# Nanobody substitutions at an interface with ribonuclease P protein

The target is the ribonuclease P protein component from Bacteria candidate phyla.

Target sequence: MLPKKNRLTKKGDFERVSSKGNYFSFQNISLKTTSNNSSFPRIGFSIGKKISVKAINRNQIKRVLRESFQEHLPKIAEGVDIVVYFKKDNQSEKLIDSKKTAARVEKLLKKANLIQ

Starting nanobody, numbered sequentially along the chain: QVQLQESGGGTVQPGGSLKLSCSAAPEFSISDYVMGWFRQAPGQEREFVAGILRSGRLTYYADSVKGRFTISRDNAMNAVYLQMNSVKAEDTAVYYCAAKKTPSVRFDPSDFDYWGQGTQVTVSS

The predicted pose of the binder on its target:
């Protein structure tokens, strides 16, 4: 679970990042990111019904993504807002693989210059 | 007008130590900036040496200096430092202090908006 100071929760903040943010992707995970006025990163997750109509599945995806980003939180750059997106692979997996997801999150964060 | 000014350069023996300082003008608050040290030897491109986030929470180093150099900052004194230990002949260069507002952890010279004039470090036996 992300600390409160690192959560992006307001609809207006999601809209700002979506409109102004720079886009990065790696395999089935992508993010947009832009500067914020605080000294710490804030992370939000946007997982829609297009991924799965079942709320249980969407919540599992959010949980795995959140845990993966939380592991990197000490290394993430300061003063950034991040919105994370997810899409199904062409060869979709019925259950989200947490180890594969963590590796993809690390590669994505490096590609976005949010960690080294 | 000079916003950043390096000092502390000079001649040092191989294996020795030297501390560089970068002082910012009073109107230029480094607390708003990611700071970096870069260096340029004759005939070479300017290369990244060390970087430090606005708060000092994270520091970054080129592989060639990792374990030997330490970057630090004192936002109250409006200064950034580079402690150079176990220096080698290949550390001979002009050292530059630089500042950027973008929060990314990319340390490309093109990302930096403000530069000092540089201070010469010469490692000689």
């Amino acid at each position: 679970m992300l600390p409160k100071k690192n959560r992006l929760t307001k609809k207006g903040d999601f809209e700002r990042v979506s409109s102004k943010g720079n886009y990065f992707s790696f395999q089935n995970i992508s993010l947009k990111t832009t500067s914020n006025n605080s000294s710490f990163p804030r992370i939000g997750f946007s997982i829609g019904k297009k991924i799965s109509v079942k709320a249980i599945n969407r919540n599992q995806i959010k949980r795995v993504l959140r845990e993966s980003f939380q592991e990197h939180l000490p290394k993430i750059a300061e003063g950034v807002d991040i919105v994370v997106y997810f899409k199904k692979d062409n060869q979709s997996e019925k259950l989200i693989d947490s180890k594969k997801t963590a590796a993809r999150v690390e590669k994505l964060l490096k590609k976005a210059n949010l960690i080294q | 007008q000079v916003q950043l000014q390096e000092s502390g350069g000079g001649t040092v023996q191989p294996g020795g130590s030297l501390k560089l300082s970068c002082s910012a003008a009073p109107e230029f608050s480094i607390s708003d900036y990611v700071m970096g040290w870069f260096r340029q030897a004759p005939g070479q491109e300017r290369e990244f040496v060390a970087g430090i986030l606005r708060s000092g929470r994270l520091t970054y180093y080129a592989d060639s200096v990792k374990g030997r150099f330490t970057i630090s900052r004192d936002n109250a004194m409006n200064a950034v430092y580079l402690q150079m230990n176990s220096v080698k002949a290949e550390d001979t260069a002009v050292y530059y202090c630089a500042a950027k507002k973008t929060p990314s952890v990319r340390f490309d010279p093109s990302d930096f908006d403000y530069w000092g004039q540089g201070t010469q470090v010469t490692v000689s036996s």

All structures and binding effects here are computed predictions, not experimental results.

## The CDR3 and CDR2 contact patches

The first variant changed V to H at position 105 and was predicted to bind much more weakly than the starting design. In CDR3, V105 had rested against target A77 and N113 through Q116, with its backbone hydrogen-bonded to N113 and Q116. The histidine variant could not be docked reliably, suggesting that a polar ring suits this partly hydrophobic spot poorly.

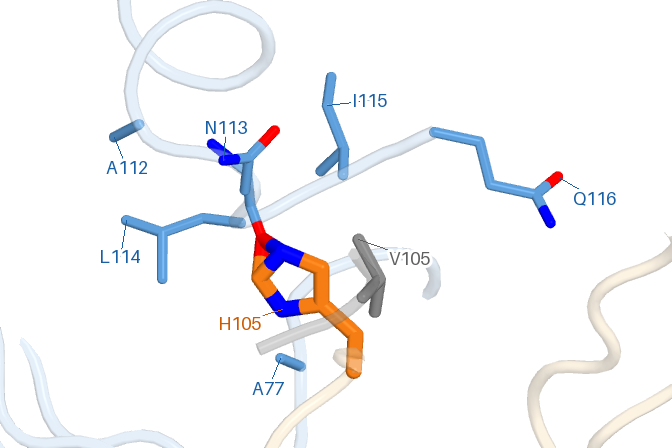
V to H at position 105 near target A77 and A112 through Q116, with the old side chain gray, the new one orange and target residues blue. Each close-up shows one of several predicted models, with close polar atoms joined by dashes; only those that persist from model to model count as bonds in the text.

Next came L to M at position 58, P to S at position 103 and F to A at position 107, and predicted binding fell sharply. Binder L58 had leaned on target K75, P103 on target G79 and V80, and F107 had only grazed target Q116. No dependable complex emerged, and the loss could not be assigned to one substitution.

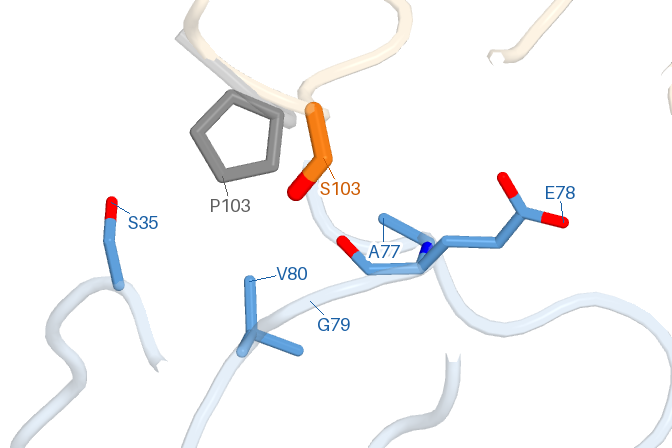
P to S at position 103, overlaid on the earlier pose, with target S35 and A77 through V80.

With L to I at position 53, the nanobody was predicted to bind more weakly. Both side chains touched target E78, but the backbone hydrogen bond from neighboring binder R54 to E78 disappeared. Branching closer to the backbone may have nudged CDR2 out of position.

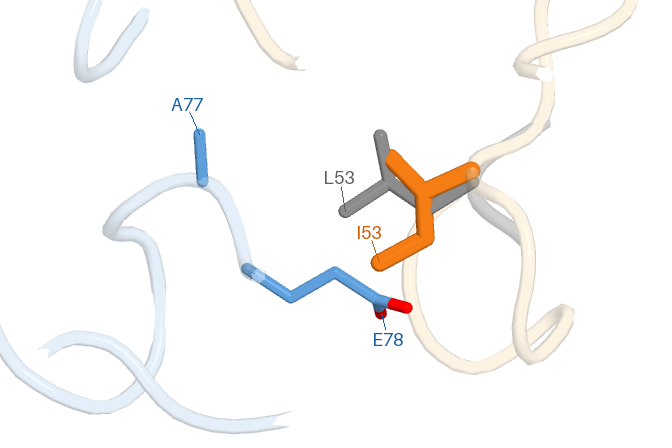
L to I at position 53 beside target A77 and E78.

Changing V to D at position 105 gave much weaker predicted binding, and the placement became uncertain. Aspartate is close to valine in size, so the likely problem was putting a charge where valine had met target A77, L114 and I115.

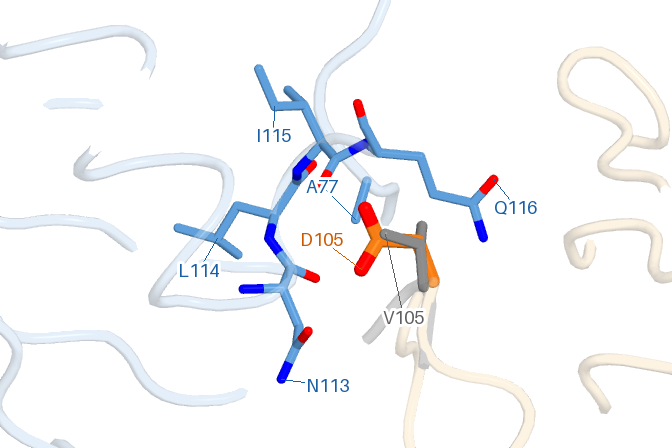
V to D at position 105, overlaid on the earlier pose, with target A77 and N113 through Q116.

## The target loop around E78 and nearby residues

The variant with L to Q at position 58 was predicted to bind more tightly and became the current lead. Leucine had simply lain against target K75, whereas glutamine hydrogen-bonded to the backbone of target I76 and E78. An amide can satisfy exposed backbone groups as leucine cannot, which probably helped. Binder R57 also traded its bonds to the target backbone at P74 and I76 for one at S39, and binder R54 reached the backbone of target N36.

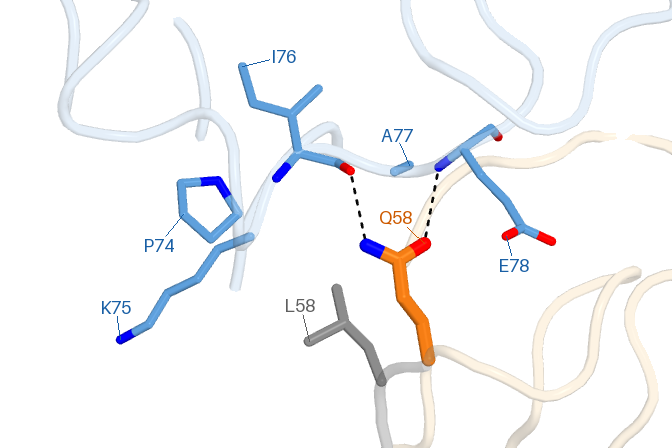
L to Q at position 58 alongside target P74 through E78.

Combining L to V at position 53, S to N at position 55 and V to P at position 105 left predicted binding far below the current lead's, with no trustworthy pose. Binder L53 had contacted target A77 and E78, and S55 had hydrogen-bonded to E78. Proline lacks a backbone NH and could have disrupted the pairing of position 105 with target N113, though its effect was not isolated.

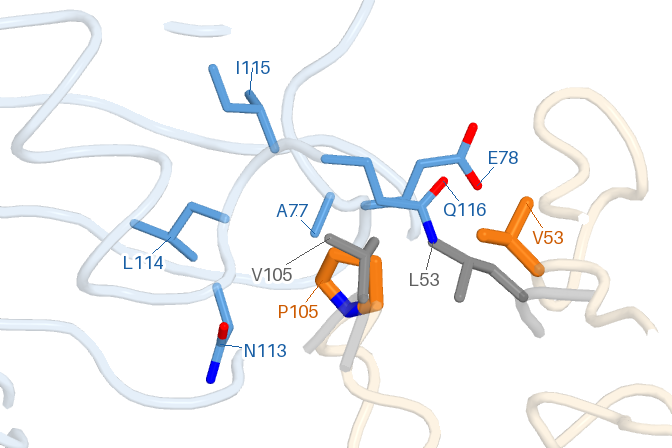
V to P at position 105 and L to V at position 53, with target A77, E78 and N113 through Q116.

A variant with P to R at position 103 was predicted to bind much more weakly. Proline had fitted against target S35, G79 and V80. The arginine variant had no well-defined position on the target, so there were no new contacts to explain the drop.

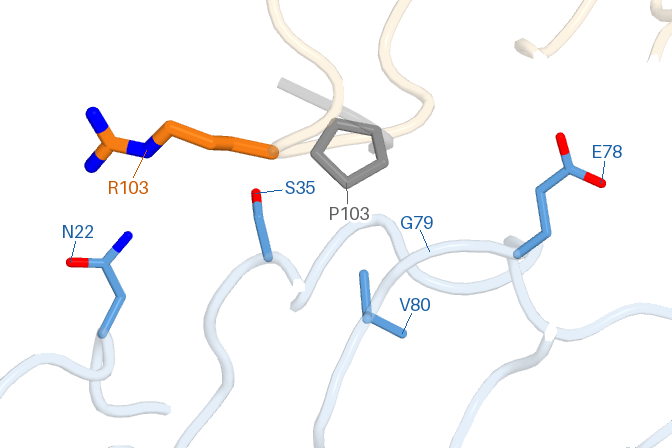
P to R at position 103, overlaid on the earlier pose, with target N22, S35 and E78 through V80.

Predicted binding also weakened with R to L at position 54. The binder backbone kept its hydrogen bond to target E78, but leucine could not replace arginine's bonds to the backbone of target N36 and S38. In this setting, apparently, nothing compensated for them.

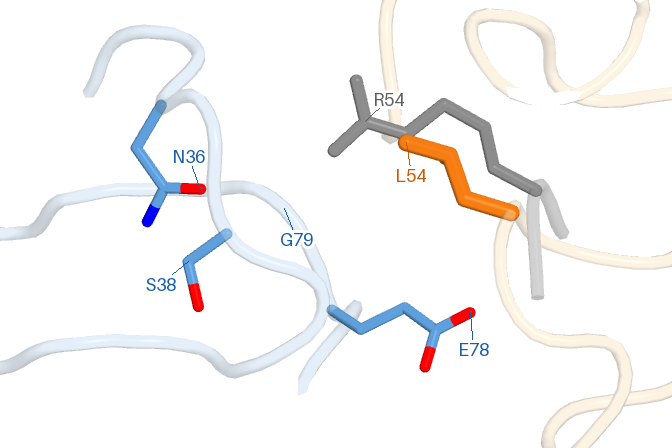
R to L at position 54 near target N36, S38, E78 and G79.

Together, S to D at position 55, R to N at position 57 and Q to V at position 58 were predicted to weaken binding greatly. All three original residues had engaged target E78, with R57 forming a salt bridge. The variant, which could not be placed with confidence, removed that positive charge, put a negative one nearby and gave up glutamine's amide. Any of these could have contributed.

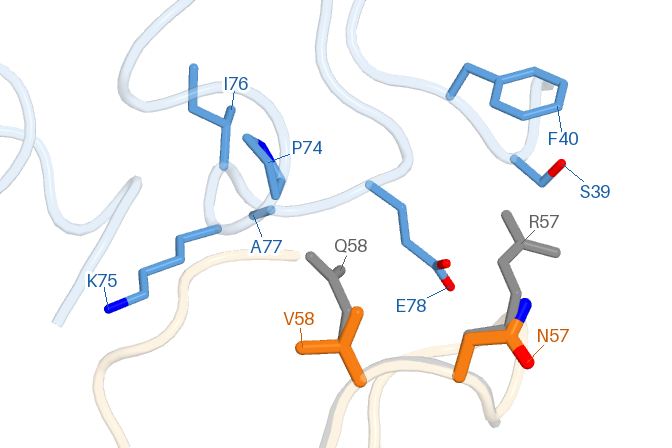
Q to V at position 58 and R to N at position 57, overlaid on the earlier pose, with target S39, F40 and P74 through E78.

## The target segment from S35 to F40

The next variant combined R to L at position 54, P to R at position 103 and P to V at position 109. It was predicted to bind more tightly, and all three substitutions entered the current lead. Binder R103 kept proline's contacts and added hydrogen bonds to the backbone of target N36 and G79. Binder L54 settled against target S39, while R57 lost its salt bridge to E78 and its bond to S39. Position 109 had no consistent target contact before or after.

The substitutions at 54 and 103 had each been unfavorable alone. One reading is that two arginines competed for the space near target N36, and removing R54 let R103 take over. An indirect effect of V109 on CDR3 shape remained possible too.

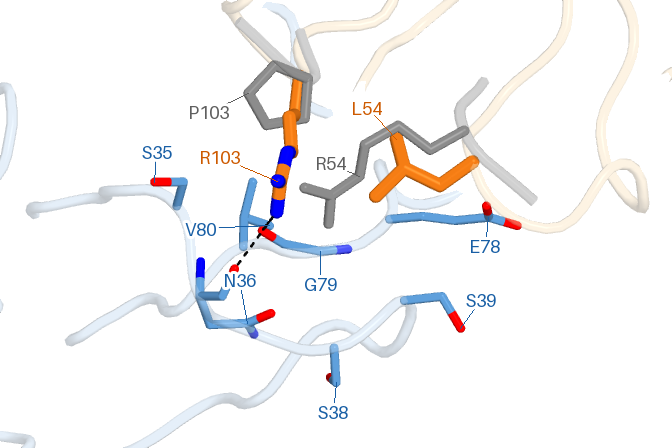
P to R at position 103 and R to L at position 54, with target S35, N36, S38, S39 and E78 through V80.

Changing R to G at position 57 made predicted binding much weaker and left the docking unresolved. By then R57 only brushed target F40 and E78, so its contacts did not explain the size of the loss. Glycine may have made CDR2 too flexible.

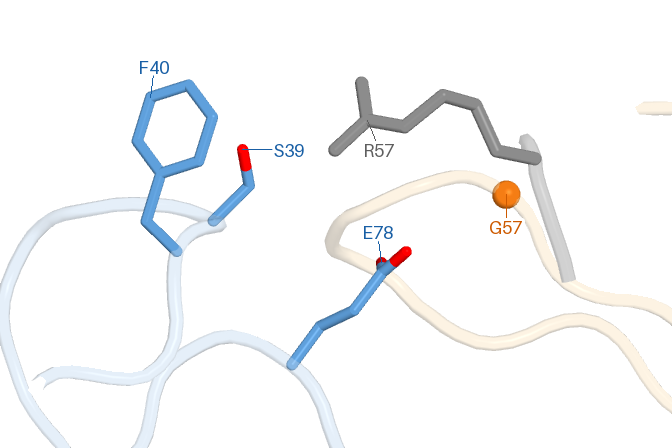
R to G at position 57, overlaid on the earlier pose, with target S39, F40 and E78.

## The target's C-terminal end and the surrounding contacts

With S to L at position 104, predicted binding was essentially unchanged, and the current lead was kept. Leucine touched target N113 as serine had. Binder Q58 gained a hydrogen bond to target E78 while the backbone of V105 lost one to target Q116, perhaps an even trade.

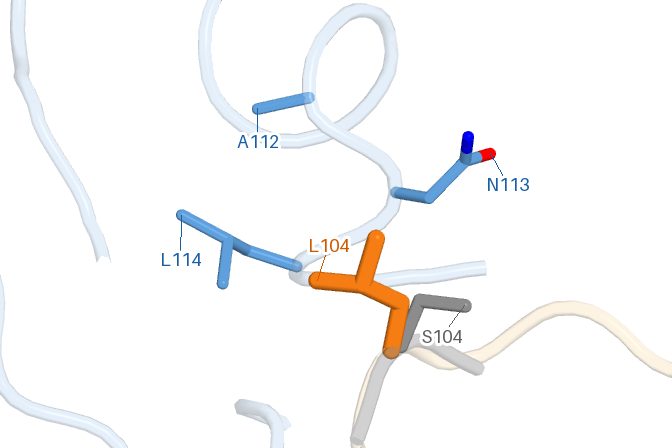
S to L at position 104 beside target A112, N113 and L114.

A variant carrying L to I at position 54, Y to L at position 60 and S to Q at position 104 was predicted to bind far more weakly. The new side chains kept their predecessors' target partners: S39, Q116 and N113, respectively. Binder V105 lost its contact with target I115 and its backbone bond to Q116, but that bond had also vanished in the previous variant without a net cost. A poorer fit around I115 was plausible, although the contacts explained little of so large a drop.

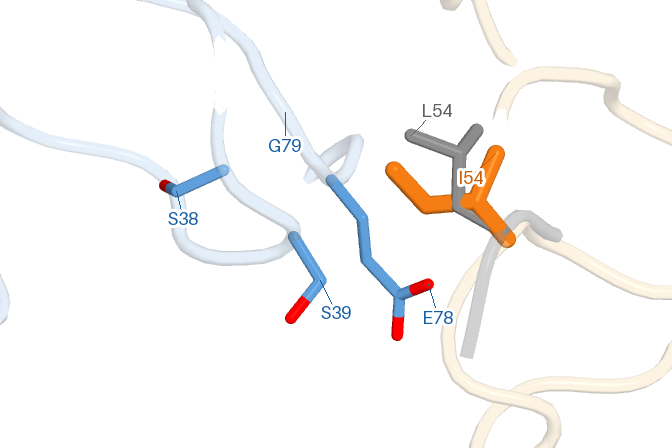
L to I at position 54 near target S38, S39, E78 and G79.

Tighter binding was predicted for S to L at position 104, V to I at position 105 and R to K at position 106, which together became the current lead. Binder L104 now reached target L114 as well as N113, and K106 touched N113 as arginine had. I105 retained valine's contacts with target A77, I115 and Q116 and its backbone pairing with N113, though not the bond to Q116. Binder Q58 again gained a hydrogen bond to target E78. Fuller hydrophobic packing may have helped, but L104 alone had been neutral and the other two substitutions were never separated.

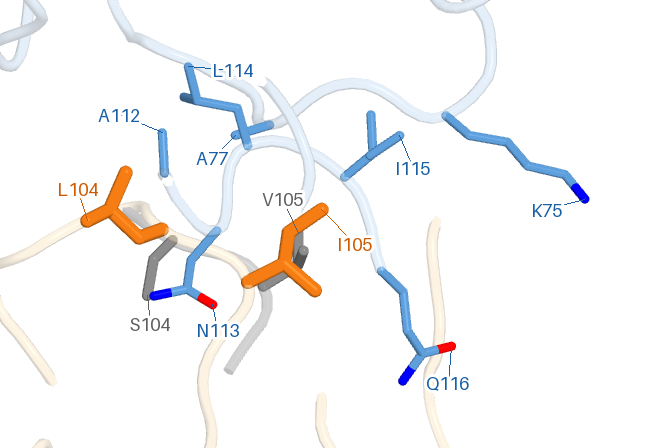
V to I at position 105 and S to L at position 104, with target K75, A77 and A112 through Q116.

Substituting Q to N at position 58, Y to S at position 60 and R to T at position 103 was predicted to weaken binding severely, and no convincing complex was found. Binder Q58 had bonded to target I76 and E78, Y60 had rested on target Q116, and R103 had bonded to target N36 and G79. Every replacement was shorter, so lost reach was a reasonable explanation for the set.

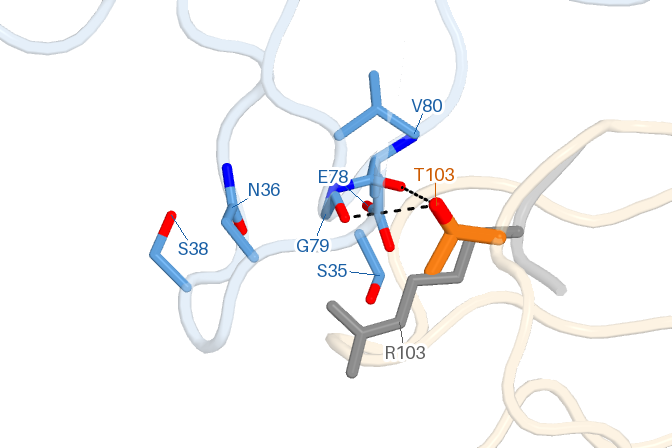
R to T at position 103 near target S35, N36, S38 and E78 through V80.

## What this target wants from a binder

The best design overall carried L54, Q58, R103, L104, I105, K106 and V109. It was predicted to bind much more tightly than the starting nanobody, with a confidently modelled interface.

Final sequence: QVQLQESGGGTVQPGGSLKLSCSAAPEFSISDYVMGWFRQAPGQEREFVAGILLSGRQTYYADSVKGRFTISRDNAMNAVYLQMNSVKAEDTAVYYCAAKKTRLIKFDVSDFDYWGQGTQVTVSS

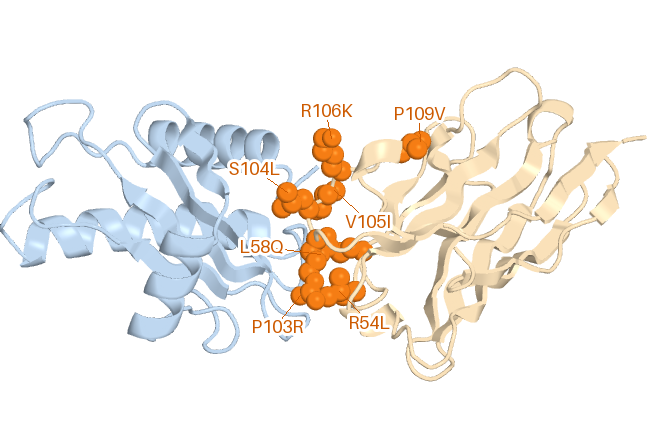
The final complex, with the target pale blue, the binder pale orange and side chains that differ from the start as orange spheres.

In CDR2, the predictions favor hydrogen bonds to the target loop around E78, supplied by the backbone at binder position 54, serine at 55 and a glutamine at 58 that also reaches the backbone of target I76. They favor keeping leucine over isoleucine at 53 and arginine over glycine at 57. Binder Y60 stayed against target Q116, but was never changed alone.

In CDR3, they favor a branched hydrophobic residue at 105, packed against target A77 and I115 with its backbone paired to N113. Histidine and aspartate are best avoided there, and proline is suspect. Binder L104 and K106 can flank it against target N113.

Near target N36, the predictions favor a single arginine reaching the backbone, either R54 alongside P103, or R103 alongside L54 and V109. The latter set was predicted to bind more tightly and is best kept together, since changing only 54 or only 103 weakened predicted binding.